The target is a coat protein from Leviviricetes.

Target sequence: MAYSDPQTLTVSGNAKSLARTGSGIGNGVFQTSDGEYTLTILHTYGKRNRRAVRFQVKGFSSDPLTPSNNVPVTGQFSVTTDFPVQGIPVADQEALGAALATWLTAGTNANLKKLLGGEA

Starting binder: SHKRKEMKKLAQQILQILEDNAKVAGPDFADFLLEIFVAQADDDFGPDDEDVKGMREEVTSILAEAAKNFSAEETIRRMREVIQ

Modelled complex:
Amino acid sequence: MAYSDPQTLTVSGNAKSLARTGSGIGNGVFQTSDGEYTLTILHTYGKRNRRAVRFQVKGFSSDPLTPSNNVPVTGQFSVTTDFPVQGIPVADQEALGAALATWLTAGTNANLKKLLGGEA
Amino acid sequence: SHKRKEMKKLAQQILQILEDNAKVAGPDFADFLLEIFVAQADDDFGPDDEDVKGMREEVTSILAEAAKNFSAEETIRRMREVIQ
């Protein structure tokens, strides 16, 4: 089953509705109507199956030298999976991803905050 | 060679993704696609495989230019030329 249209991601308590703007076999793009947020899903296949999702934000920041001017800024958070075609069952692939997601968000995003703070 | 045929298949996947998303693709999309292509090629062939080096470099160049100066039409045209 394809990802549903739209996708909803909540950022800082605000639900963002991302409508599908691009699609094909094994790929998809979802964006907010104003283009502020983009979710991109890609798959490539070879000796390994590589699957990726990127959640991107576009915004503006004040220019410190000219505070009345805004400069465009972007950021993204991405997840990439990379598994051999055979040898690791899908259930195990899912378990690995779920473990990482739980690790990031546990304790009110404790490990995510450390990661973004540059800790290793 | 077998490796050249497999690299061509990977390049065809990249082209298909570009064609599917031509209306919405931009420099950030091209940059993401470049990242994915390089990682997949490294996984499949290694970073220094001589059999696939030519096509790897051409695809990398096309996507890197698209990440700077995006044109879906030009990017697709160049990818098609590399693959034929």

Every structure and outcome described here is a computational prediction, and none has been measured.

The first mutant carries Asp20→Tyr in the binder's first helix, where the aspartate rests against target Gly24 and hydrogen-bonds to Asn27. It ranks lower than the starting design, which stays the reference until a mutant outranks it. The complex cannot be modelled reliably, but a bulky ring may fit poorly where a short polar group sat.

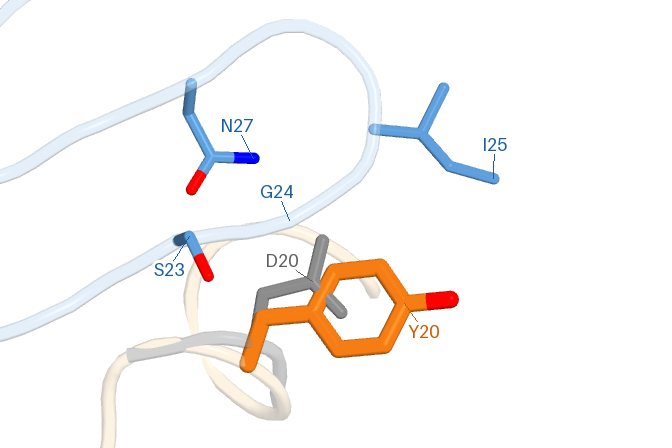
Asp20→Tyr beside target Gly24 and Asn27, with the old side chain in gray, the new one in orange and target residues in blue. Dashes in these pictures mark polar contacts in a single prediction; only those that persist from model to model count as bonds in the text.

Phe29→Ser and Asp44→Tyr come together in the second helix. Phe29 covers target Val29, Thr40 and Leu42, while Asp44 lies against the target's Gly46–Lys47 loop and hydrogen-bonds to Lys47. The predicted loss is large. No dependable binding geometry emerges, and either the missing hydrophobic ring or the altered loop contact could be responsible.

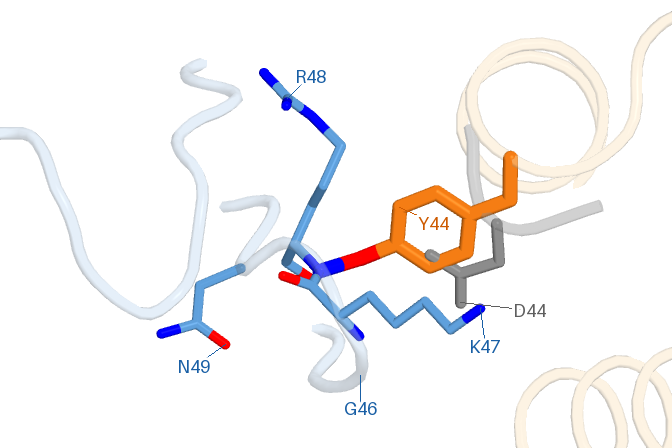
Asp44→Tyr near target Gly46, Lys47 and Arg48.

Next, Asp28→Asn is paired with Leu33→Ala. Asp28 hydrogen-bonds to target Gln56 and, through its backbone, to Arg54, whereas Leu33 only grazes target Leu42. This mutant ranks higher and becomes the reference. Asn28 keeps the backbone bond and trades the Gln56 bond for bonds to target Arg54 and Gln76, while Ala33 remains marginal. Elsewhere, binder Asp31 gains a salt bridge to target Arg54, binder Asn21 bonds to the backbone of target Ser23, and binder Phe32 reaches target Val53. The amide, which both donates and accepts hydrogen bonds, may suit this polar patch, though the alanine could also help the helix settle.

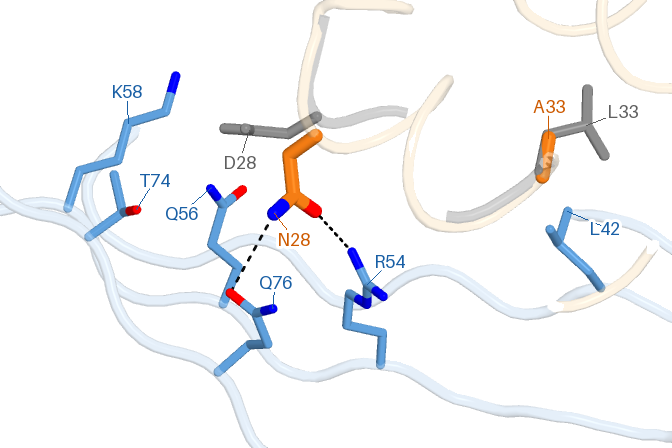
Asp28→Asn and Leu33→Ala with target Leu42, Arg54, Gln56 and Gln76.

Asp20→His with Asn28→Leu changes the side chains that bond to target Asn27 and to target Arg54 and Gln76, respectively. The combination is predicted to be severely damaging. The binder's placement becomes uncertain. Leucine cannot reproduce the amide's hydrogen bonds, but its effect cannot be separated from the histidine's.

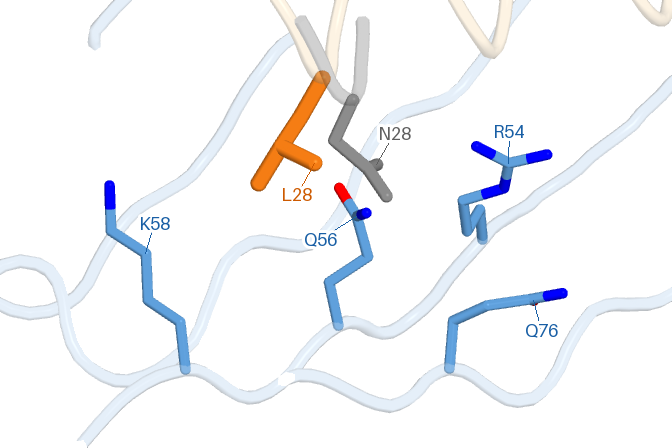
Asn28→Leu among target Arg54, Gln56 and Gln76.

Asp43→Ser alters a second-helix residue that touches target Arg48 and forms a salt bridge with Arg50, while also lying near the target's negatively charged Asp82. The result is a predicted gain, and the serine is carried forward. Ser43 hydrogen-bonds to target Arg50, as does the backbone of binder Ala39. Relieving the repulsion from Asp82 plausibly outweighs giving up the salt bridge, a reminder to check all the neighbours of a charge.

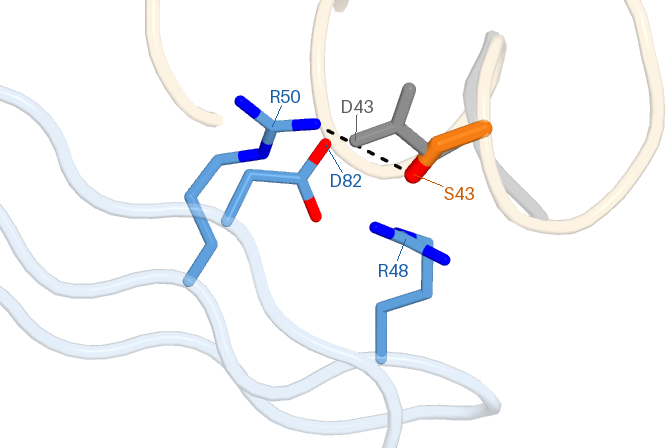
Asp43→Ser with target Arg48, Arg50 and Asp82.

In the middle of the second helix, Ile36→Met replaces a side chain that sits against target Thr44 and Ala52. The substitution is predicted to be advantageous and joins the reference. Met36 keeps those partners and adds target Leu42, His43 and Arg50, although binder Ser43 loses its bond to Arg50. A longer, unbranched chain probably spreads across these strands more easily than isoleucine can.

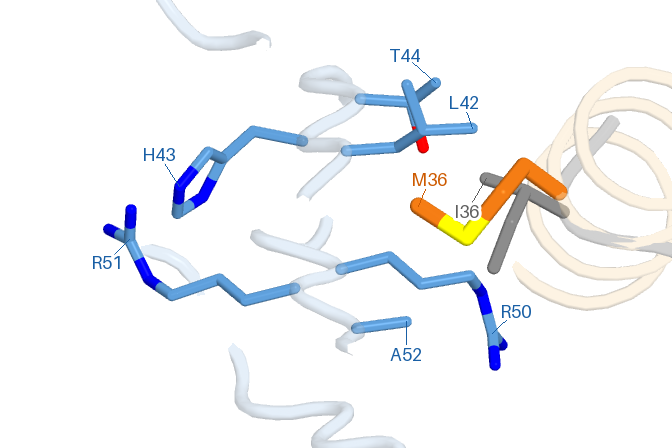
Ile36→Met against target Leu42, His43, Thr44, Arg50 and Ala52.

Gln40→Ala shortens a binder residue that hydrogen-bonds to target Thr44 and the Arg48 backbone and leans on Arg50. The mutant ranks far lower. Ala40 retains only the Arg50 contact, and binder Asp44 loses part of its hold on target Gly46 and Lys47. The glutamine therefore seems both to anchor the helix and to position its neighbour a turn away.

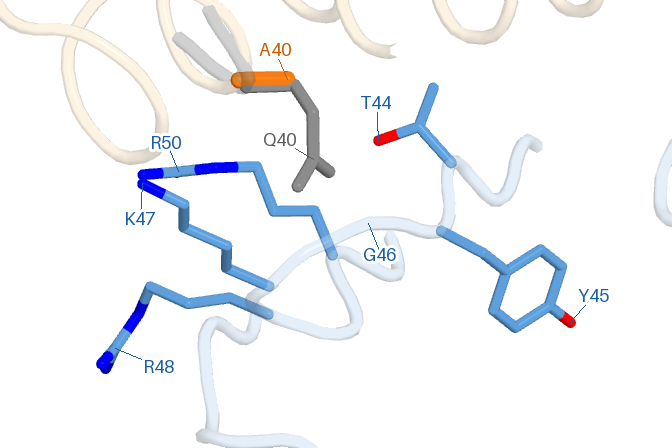
Gln40→Ala near target Thr44, Arg48 and Arg50.

Asp44→Pro changes that neighbour, which in the reference nestles against target Gly46 and Lys47 and bonds to the backbones of Lys47 and Arg48. A large predicted loss follows. Pro44 merely brushes Lys47, probably because proline has neither a polar side chain nor a backbone NH, and it may also distort the helix.

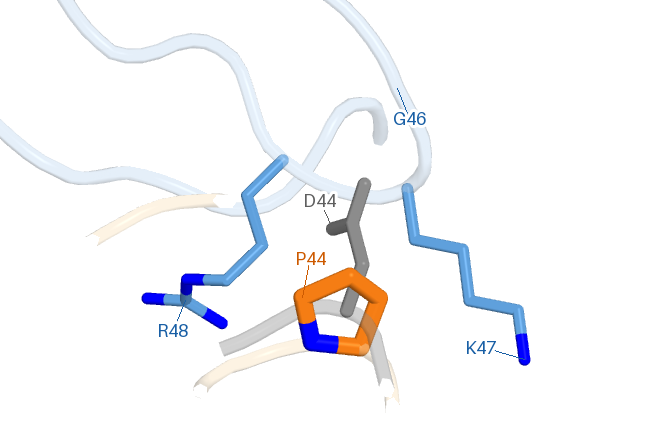
Asp44→Pro beside target Gly46, Lys47 and Arg48.

Another mutant combines Asp20→Ala, at the contact with target Gly24 and Asn27, and Asp31→Arg, at a salt bridge with target Arg54. It ranks well below the reference. Ala20 scarcely reaches the target, Arg31 finds no lasting partner, and binder Leu10, Val24 and Asn28 each lose a contact. Both the missing Asn27 bond and a positive charge near Arg54 are plausible causes.

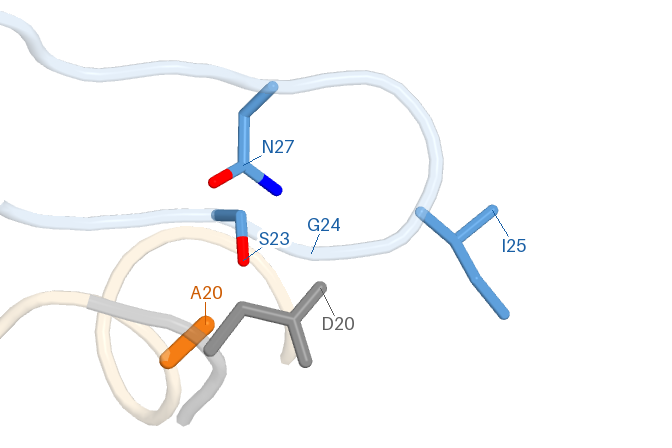
Asp20→Ala with target Ser23, Gly24 and Asn27.

Asn28→Ala and Gln40→Ala replace binder amides that bond to target Arg54 and Gln76 and to target Thr44 and Arg48, respectively. Together they are predicted to be highly damaging. Both alanines make only glancing contact, and the hydrogen bonds disappear. Since Gln40→Ala already gives a large predicted loss alone, this mutant says little about position 28.

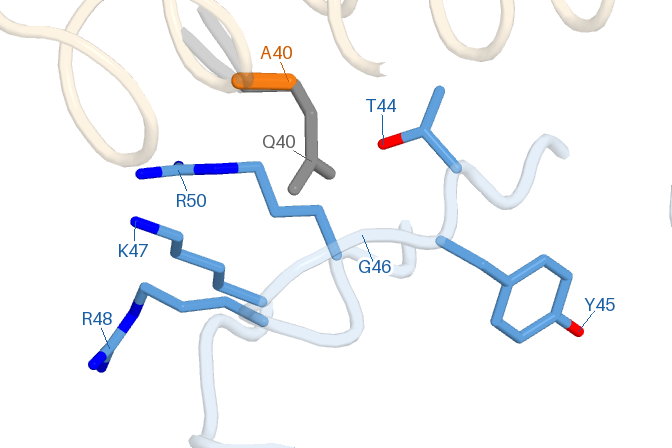
Gln40→Ala in the double mutant, with target Thr44, Arg48 and Arg50.

Leu10→Phe changes a first-helix contact with target Thr44, and Met36→Ile restores the original residue where methionine spans target Leu42, His43, Thr44, Arg50 and Ala52. The pair ranks much lower. Phe10 meets target Gly46 instead, and Ile36 misses Leu42 and His43. This agrees with the earlier preference for methionine, although the phenylalanine may contribute.

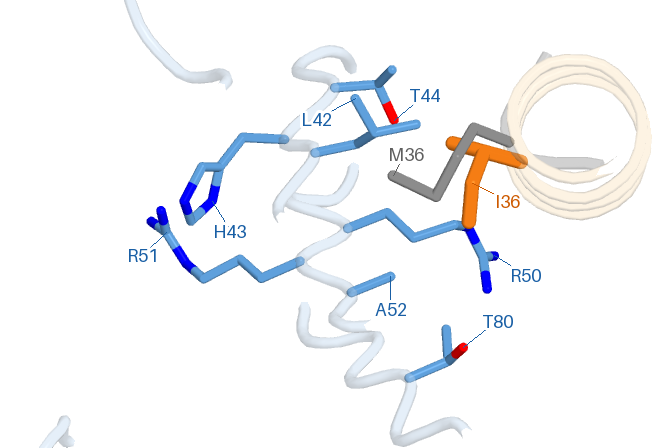
Met36→Ile over target Leu42, His43, Thr44, Arg50 and Ala52.

Ile17→Gln and Met36→Trp alter the binder isoleucine lying on target Asn27 and Leu42, along with the same central methionine. The outcome is a steep predicted loss. With no trustworthy model of the complex, the reasons are tentative: tryptophan may be too bulky, and glutamine puts a polar group beside the target's hydrophobic Leu42.

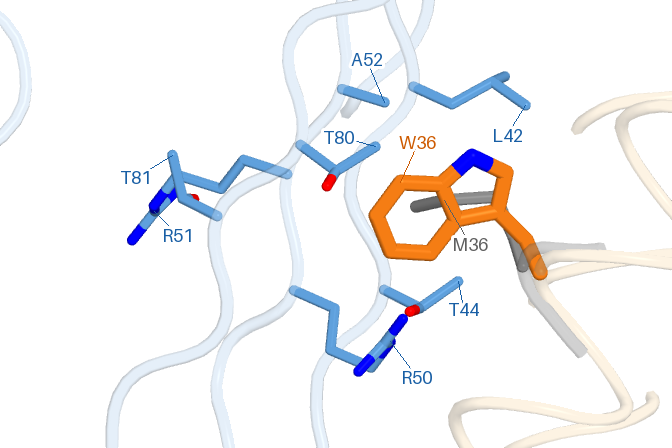
Met36→Trp near target Leu42, Thr44, Arg50 and Ala52.

Ala39→Tyr and Asp44→Tyr place rings at the binder's contacts with target Arg50 and with the target's Gly46–Arg48 stretch, respectively. This mutant ranks far below the reference. Tyr39 still touches Arg50, and Tyr44 touches Gly46 and Lys47, but the hydrogen bonds at both positions vanish. Surface contact apparently cannot stand in for them, though neither substitution is tested alone.

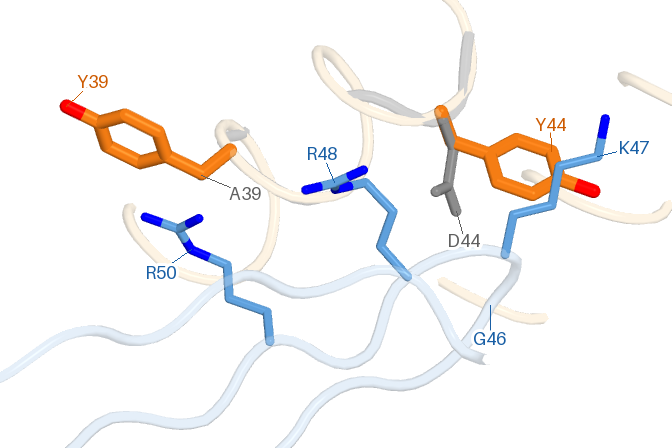
Ala39→Tyr and Asp44→Tyr with target Gly46, Lys47, Arg48 and Arg50.

Asn21→Thr is tried with Phe32→Val. Asn21 bonds to target Ser23 and Asn27, and Phe32 lies across target Thr40, Leu42, Ala52, Val53 and Arg54. The change is predicted to be very damaging. Thr21 hardly meets the target, and Val32 keeps only Leu42 and Arg54. Both side chains are probably too short for these sites, but their shares of the effect are unknown.

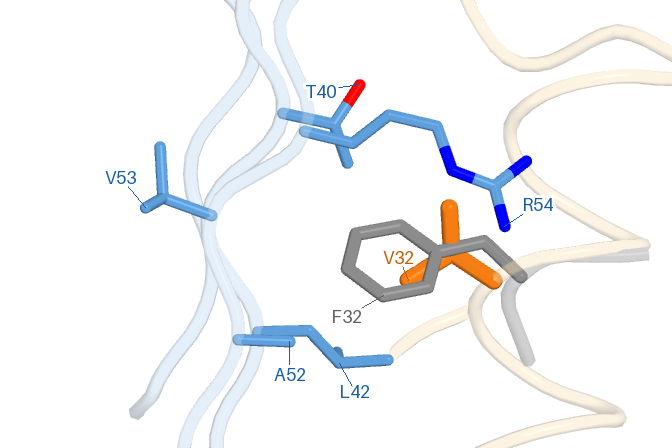
Phe32→Val above target Thr40, Leu42, Ala52, Val53 and Arg54.

Ile17→Val trims the binder residue on target Asn27 and Leu42, while Phe29→Tyr adds a hydroxyl to the ring on target Val29, Thr40 and Leu42. The mutant ranks lower. Val17 keeps the same partners, whereas Tyr29 loses Leu42. The hydroxyl may shift the ring, although looser packing by valine could matter too.

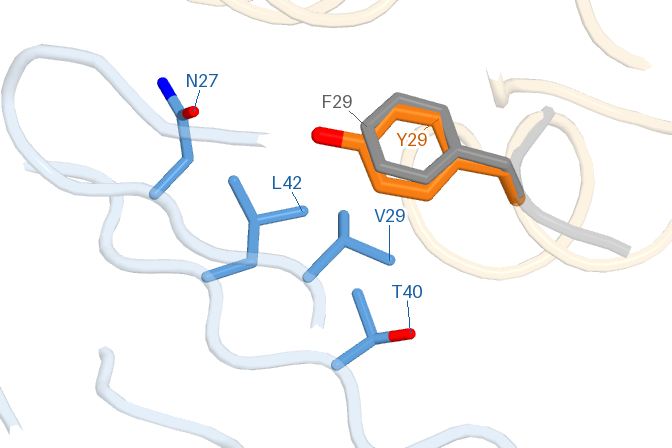
Phe29→Tyr with target Asn27, Val29, Thr40 and Leu42.

Met36→Tyr changes only the binder methionine that stretches from target Leu42 and Thr44 across to Arg50 and Ala52. It brings a large predicted loss, and the binder can no longer be placed with confidence. Taken with isoleucine and tryptophan, this suggests that the site suits a long, flexible chain better than a branched one or a rigid ring.

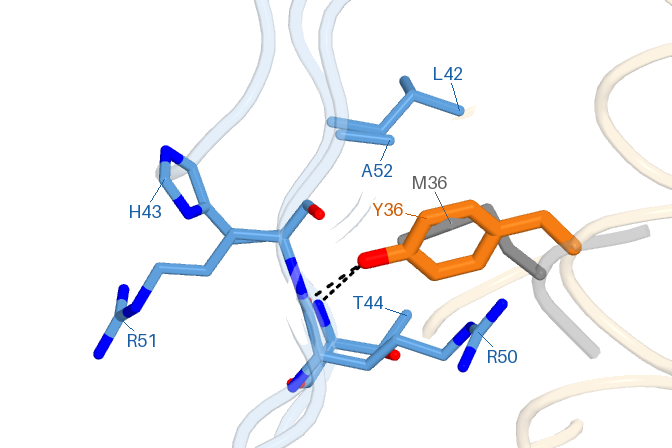
Met36→Tyr near target Leu42, His43, Thr44, Arg50 and Ala52.

Asp44→Asn swaps a carboxylate for an amide where the binder meets target Gly46 and the backbones of Lys47 and Arg48. Despite the similar shape, the mutant ranks much lower. Asn44 still bonds to Lys47 but loses the Arg48 bond and the close fit against the loop. A charged carboxylate is likely the better acceptor for backbone NH groups, which also fits the proline and tyrosine results.

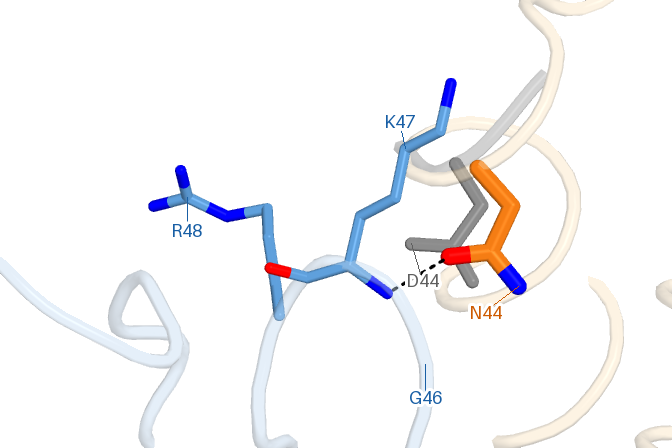
Asp44→Asn beside target Gly46, Lys47 and Arg48.

Ala33→Phe enlarges a binder residue that only skims target Leu42. The substitution is predicted to be strongly damaging. Phe33 now presses on Leu42, but binder Phe29 loses its own contact there. The new ring appears to crowd out an existing one, so an added contact need not be a net benefit.

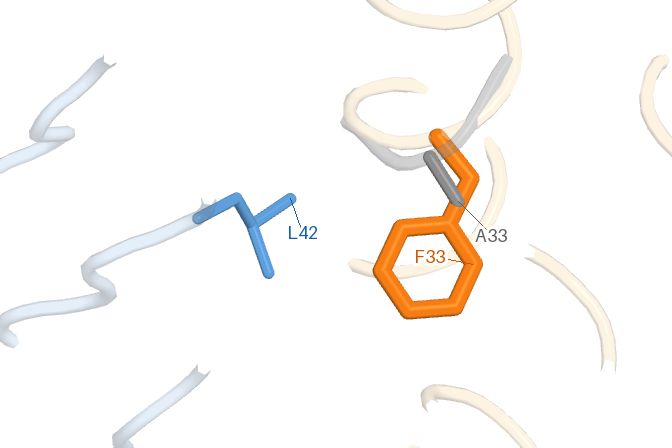
Ala33→Phe next to target Leu42.

Asn21→Ile puts a hydrophobic side chain where the binder hydrogen-bonds to target Asn27 and the Ser23 backbone. The predicted loss is again large. Ile21 touches target Gly22, Ser23, Asn27 and Val29 without bonding to them. Binder Asn28 also loses its side-chain bonds, and binder Phe29 leaves target Val29, suggesting that the disturbance spreads to the second helix.

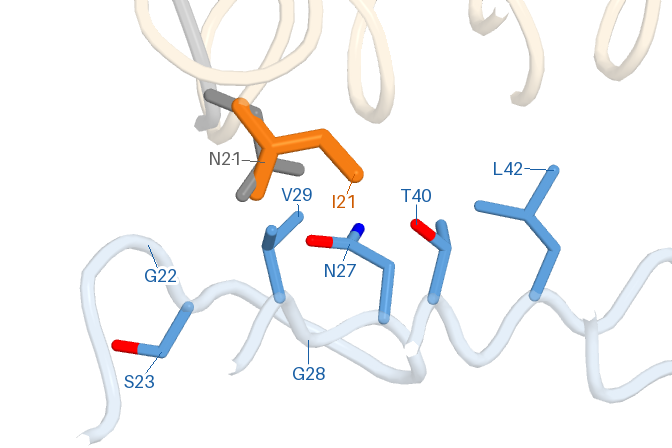
Asn21→Ile among target Gly22, Ser23, Asn27 and Val29.

The best design overall carries Asp28→Asn, Leu33→Ala, Ile36→Met and Asp43→Ser. It ranks far higher than the starting binder, and its interface is predicted with confidence.

Final binder: SHKRKEMKKLAQQILQILEDNAKVAGPNFADFALEMFVAQADSDFGPDDEDVKGMREEVTSILAEAAKNFSAEETIRRMREVIQ

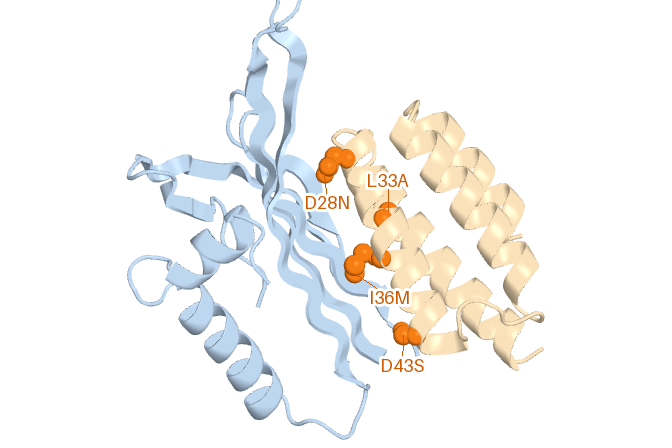
The final complex, with the target in pale blue, the binder in pale orange and the side chains that differ from the start as orange spheres.

For this target, the predictions favor a hydrophobic centre flanked by precise polar contacts. Binder Ile17, Phe29, Phe32 and Met36 cover the strands around target Leu42, with the clearest evidence for a flexible methionine at 36. On one side, the binder does best with Gln40 bonding to target Thr44 and Arg48, Asp44 gripping the target backbone at Lys47 and Arg48, and a neutral serine at 43, near target Asp82. On the other, binder Asp20 and Asn21 supply short polar groups for target Asn27, while binder Asn28 and Asp31 engage target Arg54, though these last two are changed only in pairs.

The predictions disfavor aromatic rings at binder positions 20, 33 and 36, a negative charge at 43, and loss of the carboxylate at 44. They also argue against replacing the hydrogen-bonding side chains at 21 and 40 with nonpolar ones, even when the replacement touches more of the target.